Student: The target is the adaptor protein ClpS core domain-containing protein from Mesangiospermae.

Target sequence: MAVSATGRGKGGGLLDRPIIEKTTPGRESEFDLRKSRKTAPPYRVILHNDNYNKREYVVQVLMKVIPGMTLDIAVNIMQEAHYNGLAVVIICAQADAEDHCMQLRGNGLLSTIEPAGGGC

Starting minibinder: SEEELKEIEELEQDLNFKIFVAAVAAMKYPDNKELQKYKKRVIDAGYEDIYLYGVEFYEELKPDGEATVEDIIKFLEEVFEMIEELKELKANQ

Predicted starting complex, target first:
């Protein structure tokens, strides 16, 4: 089951909800291409609980705004924000995090960003 | 009591959300006969509006998901247990 409030095992690592990260192993040759995609410090995009958006709408916005978002992950993020007050949506470079946060806010959700400080 | 009424309201919201999720997941298998029977049961139980909202969501976004038909059926069986529990709670009001 992709989604269950009970956390039934096939909803999969619901409790171990993966933080979506855009990381690259440092396997590239130093004299090779300098597309240092991940030299920028990572930021967390945070979704905060709110009292007026329906759970269905929160899931809809997450899937519309955040790249790579599946139904299962969006439901887990929404549920963590609902029950725990906040949830990490994605970890990415600052510019991308700012853009995602603005899009979440533009759709009426409560979102902030913060430095991830060393990652996972 | 006022606390019991709030608990009922929260359970109704949770139930509606679970029906929404099941409807979205079931759209991956539009021709599955068993899921069509469950859809009819959900609608007959009075949850057509939220079920159709899930269908519209799927049609708009075509979300990916890993749930199998078996996963969805087990989830829907939990939904029907919640419907019965909610009926009992309301009868005590």
């Amino acid at each position: 089951m992709a989604v269950s409030a009970t956390g039934r095992g096939k909803g999969g690592g619901l409790l171990d909800r993966p933080i979506i990260e855009k990381t690259t192993p440092g396997r590239e040759s130093e004299f090779d291409l300098r597309k240092s995609r991940k030299t920028a410090p990572p930021y967390r995009v945070i979704l905060h609980n709110d009292n007026y958006n329906k759970r269905e709408y929160v899931v809809q916005v997450l899937m519309k705004v955040i790249p790579g978002m599946t139904l299962d992950i969006a439901v887990n993020i929404m549920q963590e924000a609902h029950y725990n007050g906040l949830a990490v949506v994605i970890i990415c470079a600052q510019a991308d995090a700012e853009d995602h946060c603005m899009q979440l806010r533009g759709n009426g959700l409560l979102s902030t960003i913060e430095p991830a400080g060393g990652g996972c | 009591s006022e606390e019991e009424l709030k608990e009922i309201e929260e359970l109704e919201q949770d139930l509606n959300f679970k029906i929404f999720v099941a409807a979205v997941a079931a759209m991956k298998y539009p021709d599955n006969k068993e899921l069509q029977k469950y859809k009819k049961r959900v609608i007959d139980a009075g949850y057509e509006d939220i079920y159709l909202y899930g269908v519209e969501f799927y049609e708009e976004l075509k979300p990916d998901g890993e749930a199998t038909v078996e996963d969805i059926i087990k989830f829907l069986e939990e939904v029907f247990e919640m419907i019965e529990e909610l009926k009992e709670l309301k009868a005590n009001q």

All structures and binding changes discussed here are computed predictions, with nothing measured. What happens when the binder takes Asn16Gly and Phe17Tyr in helix 1?

Tutor: The pair is predicted to be deleterious. In the parent, Asn16 only grazes target Glu56, while Phe17 nestles against target Arg55, Glu56, Val59, Val75 and Met78. The variant cannot be placed reliably on the target. Glycine may loosen the helix and tyrosine may disturb that patch, but this variant does not separate the two.

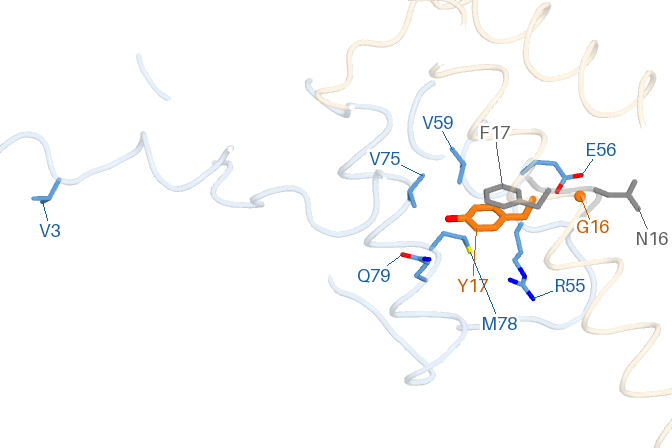
Phe17Tyr and Asn16Gly with target Arg55, Glu56, Val59, Val75 and Met78, showing old side chains in gray, new ones in orange and target residues in blue. The close-ups each come from a single predicted structure, whose polar contacts are dashed; a bond that most other predictions lack is treated as absent in the text.

Student: What about Glu10Leu, earlier in that helix?

Tutor: It is predicted to be neutral, so the parent stays. Glu10 brushes target Arg55, His82 and Tyr83. Leucine finds no lasting partner, and the binder shifts position. Those light contacts seem to contribute little.

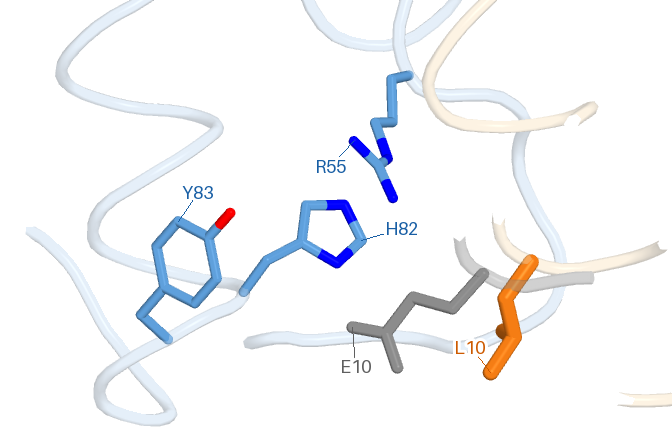
Glu10Leu with target Arg55, His82 and Tyr83.

Student: And Gln13Trp in helix 1 with Glu66Tyr in the loop after helix 3?

Tutor: This variant underperforms in silico. Gln13 lightly touches target Arg55, and Glu66 lies near the similarly charged target Asp72. Removing that repulsion sounds helpful, but no dependable binding arrangement emerges. One or both bulky rings may be hard to accommodate.

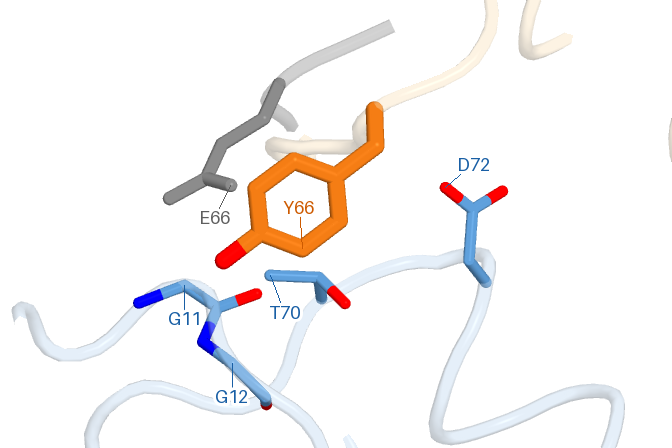
Glu66Tyr with target Gly11, Gly12, Thr70 and Asp72.

Student: How does Phe17Tyr fare alongside Glu78His in helix 4?

Tutor: The predicted effect is negative. Besides altering the ring at 17, this removes the negative charge with which binder Glu78 forms a salt bridge to target Arg8. The variant's placement is uncertain, and either mutation could contribute.

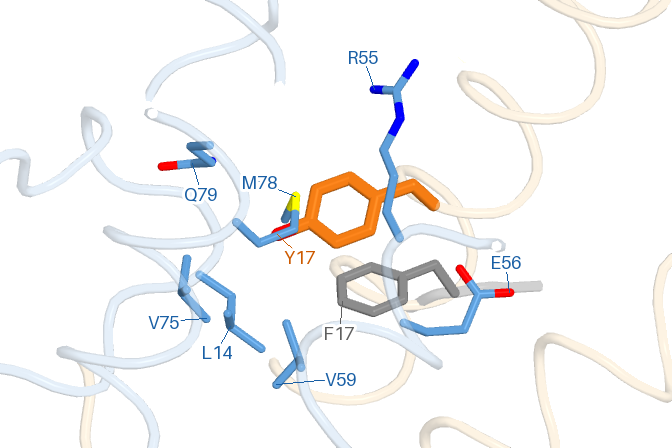
Phe17Tyr with target Leu14, Arg55, Val59, Val75 and Met78.

Student: What does Phe17Tyr do alone?

Tutor: It is predicted to bind worse. One added hydroxyl is enough to leave the complex poorly defined. Target Val59, Val75 and Met78 offer phenylalanine a greasy surface, where a hydroxyl would probably shed water without gaining a good hydrogen bond. This mutation could account for both earlier results that include it.

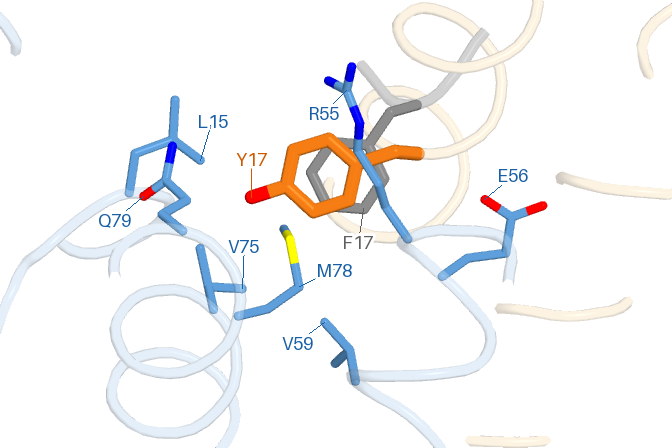
Phe17Tyr with target Leu15, Glu56, Val59, Val75 and Met78.

Student: Suppose helix 1 takes Phe17Leu and Phe20Lys?

Tutor: That is predicted to be strongly deleterious. The binder loses both the ring in the hydrophobic patch and the ring lying against target Glu56, and it has no convincing placement. Leucine may fill the patch less fully, and any attraction between lysine and Glu56 appears insufficient to compensate.

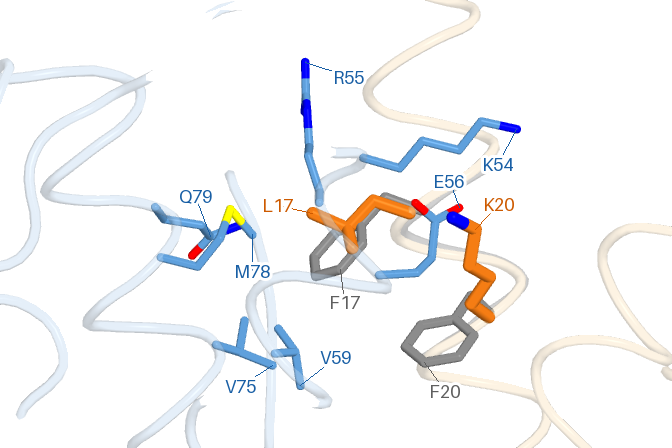
Phe17Leu and Phe20Lys, with the variant laid onto the parent's pose, beside target Glu56, Val59, Val75 and Met78.

Student: What about Phe17Gln with Ala67Met in the loop?

Tutor: The variant underperforms by a wide margin in silico. Ala67 has no regular target contact in the parent, so suspicion falls on putting polar glutamine in the hydrophobic patch. Still, the new arrangement is unresolved, and methionine cannot be cleared.

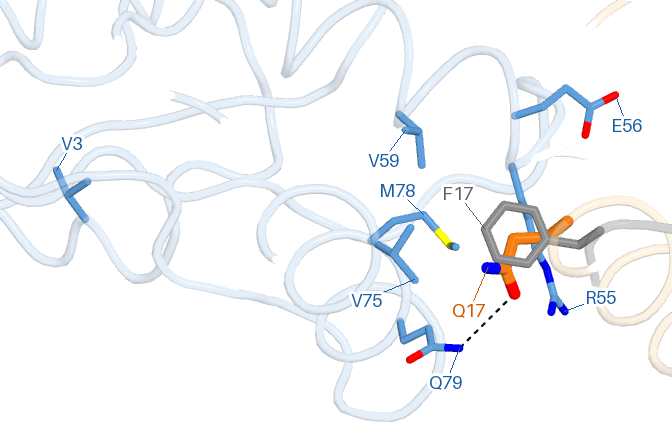
Phe17Gln with target Arg55, Glu56, Val59, Val75 and Met78.

Student: And Phe20Arg with the loop mutation Pro63Leu?

Tutor: Together they are predicted to bind worse. In the parent, Phe20 rests against target Glu56 and binder Pro63 against target Met63, whereas the variant finds no clear seat. Losing a flat packing surface, a rigid loop residue or both may be responsible.

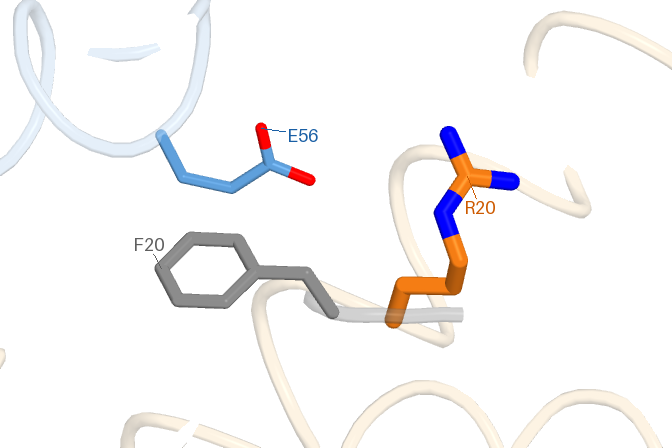
Phe20Arg with target Glu56.

Student: What comes of Gly65Thr in the loop and Phe75Asp in helix 4?

Tutor: The modelled interface improves greatly, and this variant becomes the parent. Gly65 only skims target Asp72, but threonine hydrogen-bonds to it and leans on target Leu71, which suits a side chain bearing both a hydroxyl and a methyl group. Binder Phe75 has no consistent partner, while aspartate meets target Gly13 and hydrogen-bonds to the backbone of target Leu14. Both mutations add contacts, so neither gets sole credit.

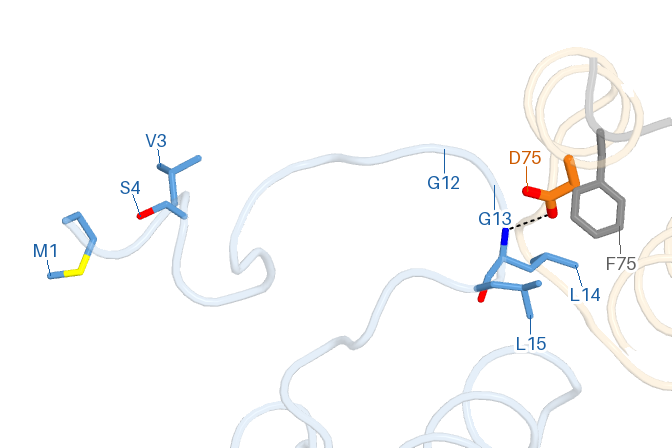
Phe75Asp with target Gly12, Gly13, Leu14 and Leu15.

Student: From that parent, what do Pro63Tyr and Asp75Met do?

Tutor: Their predicted effect is strongly negative. Tyrosine still reaches target Met63, but methionine loses the contacts with target Gly13 and Leu14. Binder Asp64 also loses its contact with target Thr70 and its backbone hydrogen bond to target Leu71, perhaps because proline no longer shapes the loop. A new contact between binder Phe20 and target Val59 does not compensate.

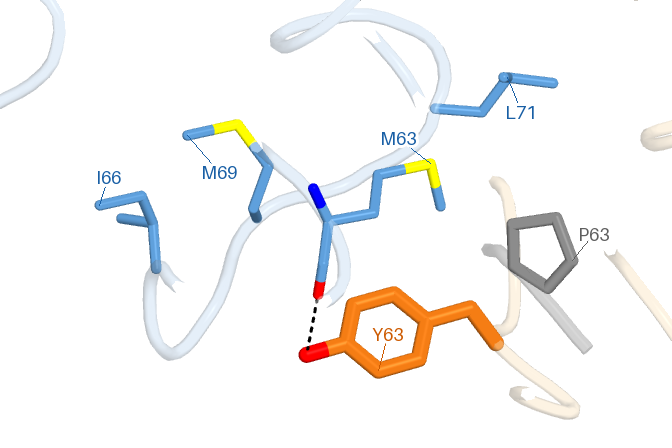
Pro63Tyr with target Met63, Ile66, Met69 and Leu71.

Student: How about Ala67Asn in the loop?

Tutor: It is predicted to be neutral and is not carried forward. Alanine touches target Leu14 in this parent, whereas asparagine hydrogen-bonds to target Asp72. Elsewhere, binder Phe20 gains target Val59 while binder Val21 loses target Val75. The exchanges may roughly cancel.

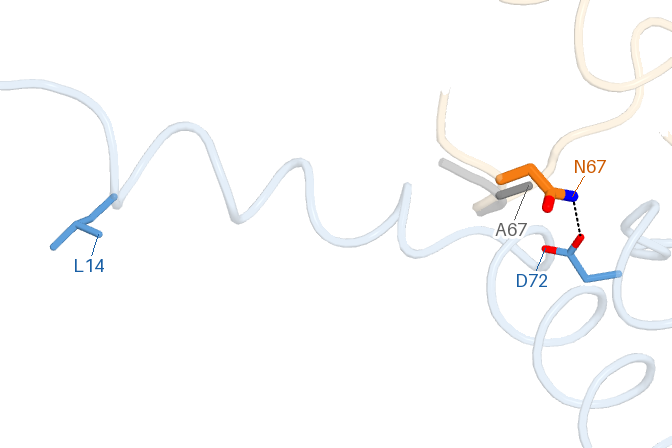
Ala67Asn with target Leu14 and Asp72.

Student: What about Asp14Glu in helix 1 with Thr65Asn?

Tutor: The modelled interface deteriorates sharply. Asp14's salt bridge to target Arg55 disappears, as do Thr65's contacts with target Leu71 and Asp72, and neither replacement finds a stable partner. The binder shifts, separating its Val21 from target Val75 and its Ile50 from target Glu56. Charge and polarity are preserved, so length or shape probably matters at one or both positions.

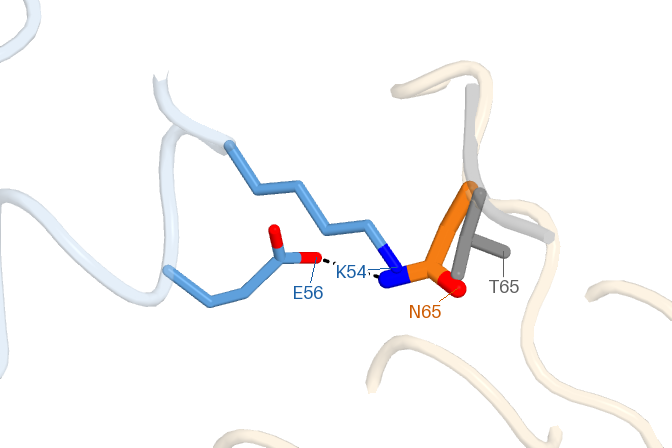
Thr65Asn, with the parent binder laid onto the new pose, and target Lys54 and Glu56.

Student: And Gln13Asp with Asp64Glu in the loop?

Tutor: This pair is predicted to be beneficial, and both mutations join the parent. Position 13 trades a hydrogen bond to target Arg55 for a salt bridge with target Lys54. Glu64 gives up the contact with target Thr70 but keeps the backbone hydrogen bond to target Leu71. The added charge pairing is a plausible reason, although neither mutation is tested alone.

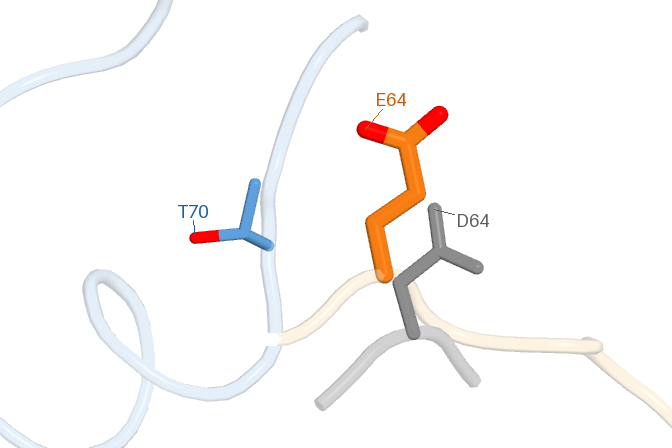
Asp64Glu with target Thr70.

Student: What happens with Phe20His in helix 1 and Phe57His in helix 3?

Tutor: The variant is predicted to bind much worse. In the parent, Phe20 covers target Glu56 and Val59, and Phe57 lies against target Gln60 and Met63. With two smaller, more polar rings, no trustworthy complex emerges. Lost hydrophobic packing is a likely cause, with each position's share unknown.

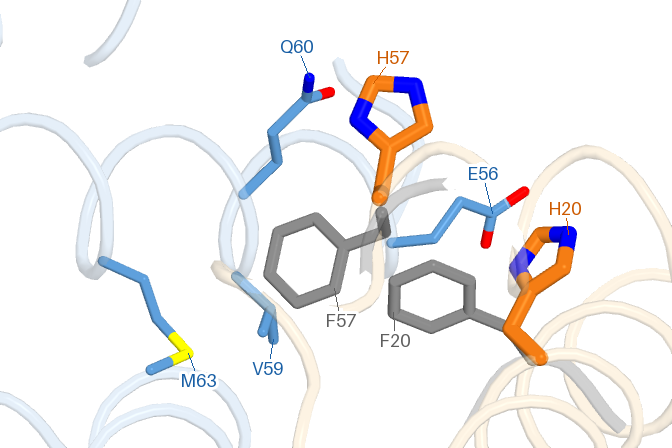
Phe57His and Phe20His, with the variant laid onto the parent's pose, beside target Glu56, Val59, Gln60 and Met63.

Student: What does Pro63Val do by itself?

Tutor: It underperforms the parent in silico. Valine keeps the contact with target Met63, binder Leu61 joins in, and binder Glu66 no longer crowds the like charge of target Asp72. These contacts do not explain the result. Proline's restraint on the backbone may matter, which would also fit the variants carrying leucine or tyrosine here.

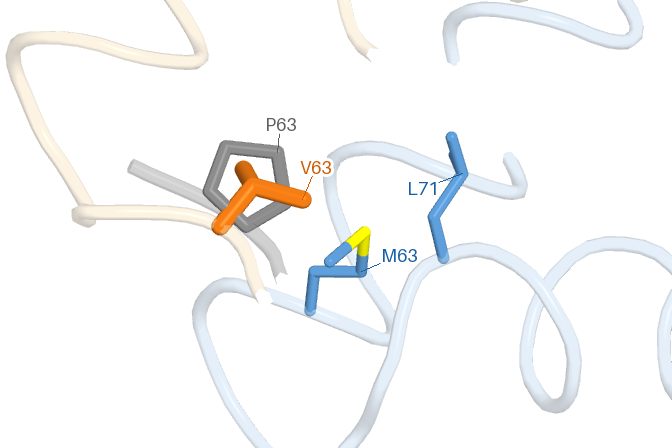
Pro63Val with target Met63 and Leu71.

Student: And Phe57Val in helix 3?

Tutor: The predicted effect is positive, so the mutation is kept. Valine retains the contact with target Gln60 but gives up target Met63. The binder shifts: its Tyr53 now lies against Gln60, its Glu60 hydrogen-bonds to that same residue, and its Leu61 reaches Met63. The smaller side chain may let its neighbours settle closer.

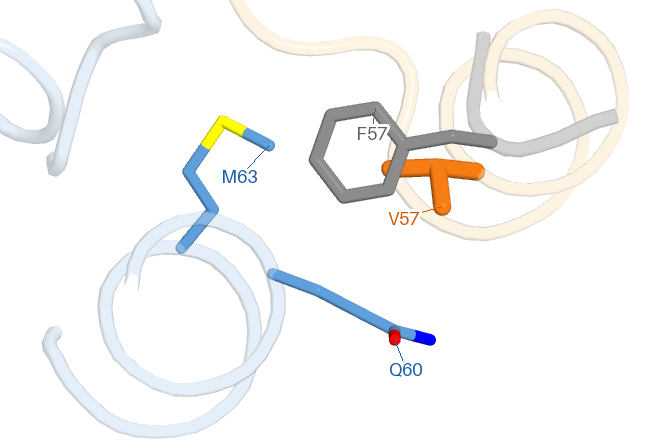
Phe57Val with target Gln60 and Met63.

Student: Which design comes out best overall?

Tutor: The one carrying Gln13Asp, Phe57Val, Asp64Glu, Gly65Thr and Phe75Asp. It is predicted to bind far better than the start, and its interface is modelled with confidence.

Final sequence: SEEELKEIEELEDDLNFKIFVAAVAAMKYPDNKELQKYKKRVIDAGYEDIYLYGVEVYEELKPETEATVEDIIKDLEEVFEMIEELKELKANQ

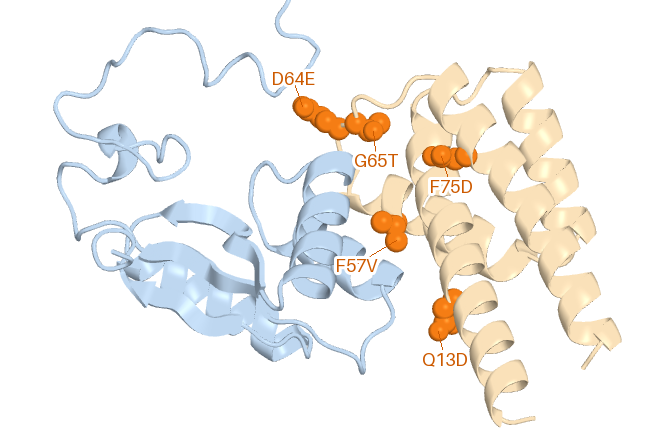
The whole final complex, with the target in pale blue, the binder in pale orange and side chains that differ from the start as orange spheres.

Student: What does this target want from a binder?

Tutor: On helix 1, the predictions favor Phe17 against target Val59, Val75 and Met78, supported by hydrophobic Phe20, Val21 and Val24, with Asp14 pairing with target Arg55. On helix 3, they prefer compact valine to phenylalanine at 57, with Tyr53 and Glu60 hydrogen-bonding to target Gln60, Ile50 against target Glu56, and Leu61 against target Met63 and Lys64.

In the loop, they favor Pro63, a backbone hydrogen bond from position 64 to target Leu71, and Thr65 engaging target Leu71 and Asp72. Binder Asp13 and Asp75 are less certain, since each arrives with another mutation and neither has a steady contact in the final model.

The predictions argue against tyrosine at 17 and valine at 63. With less certainty, because the mutations come in pairs, they also disfavor the other replacements tried at those positions, polar or charged residues at 20, and even conservative swaps at 14 and 65.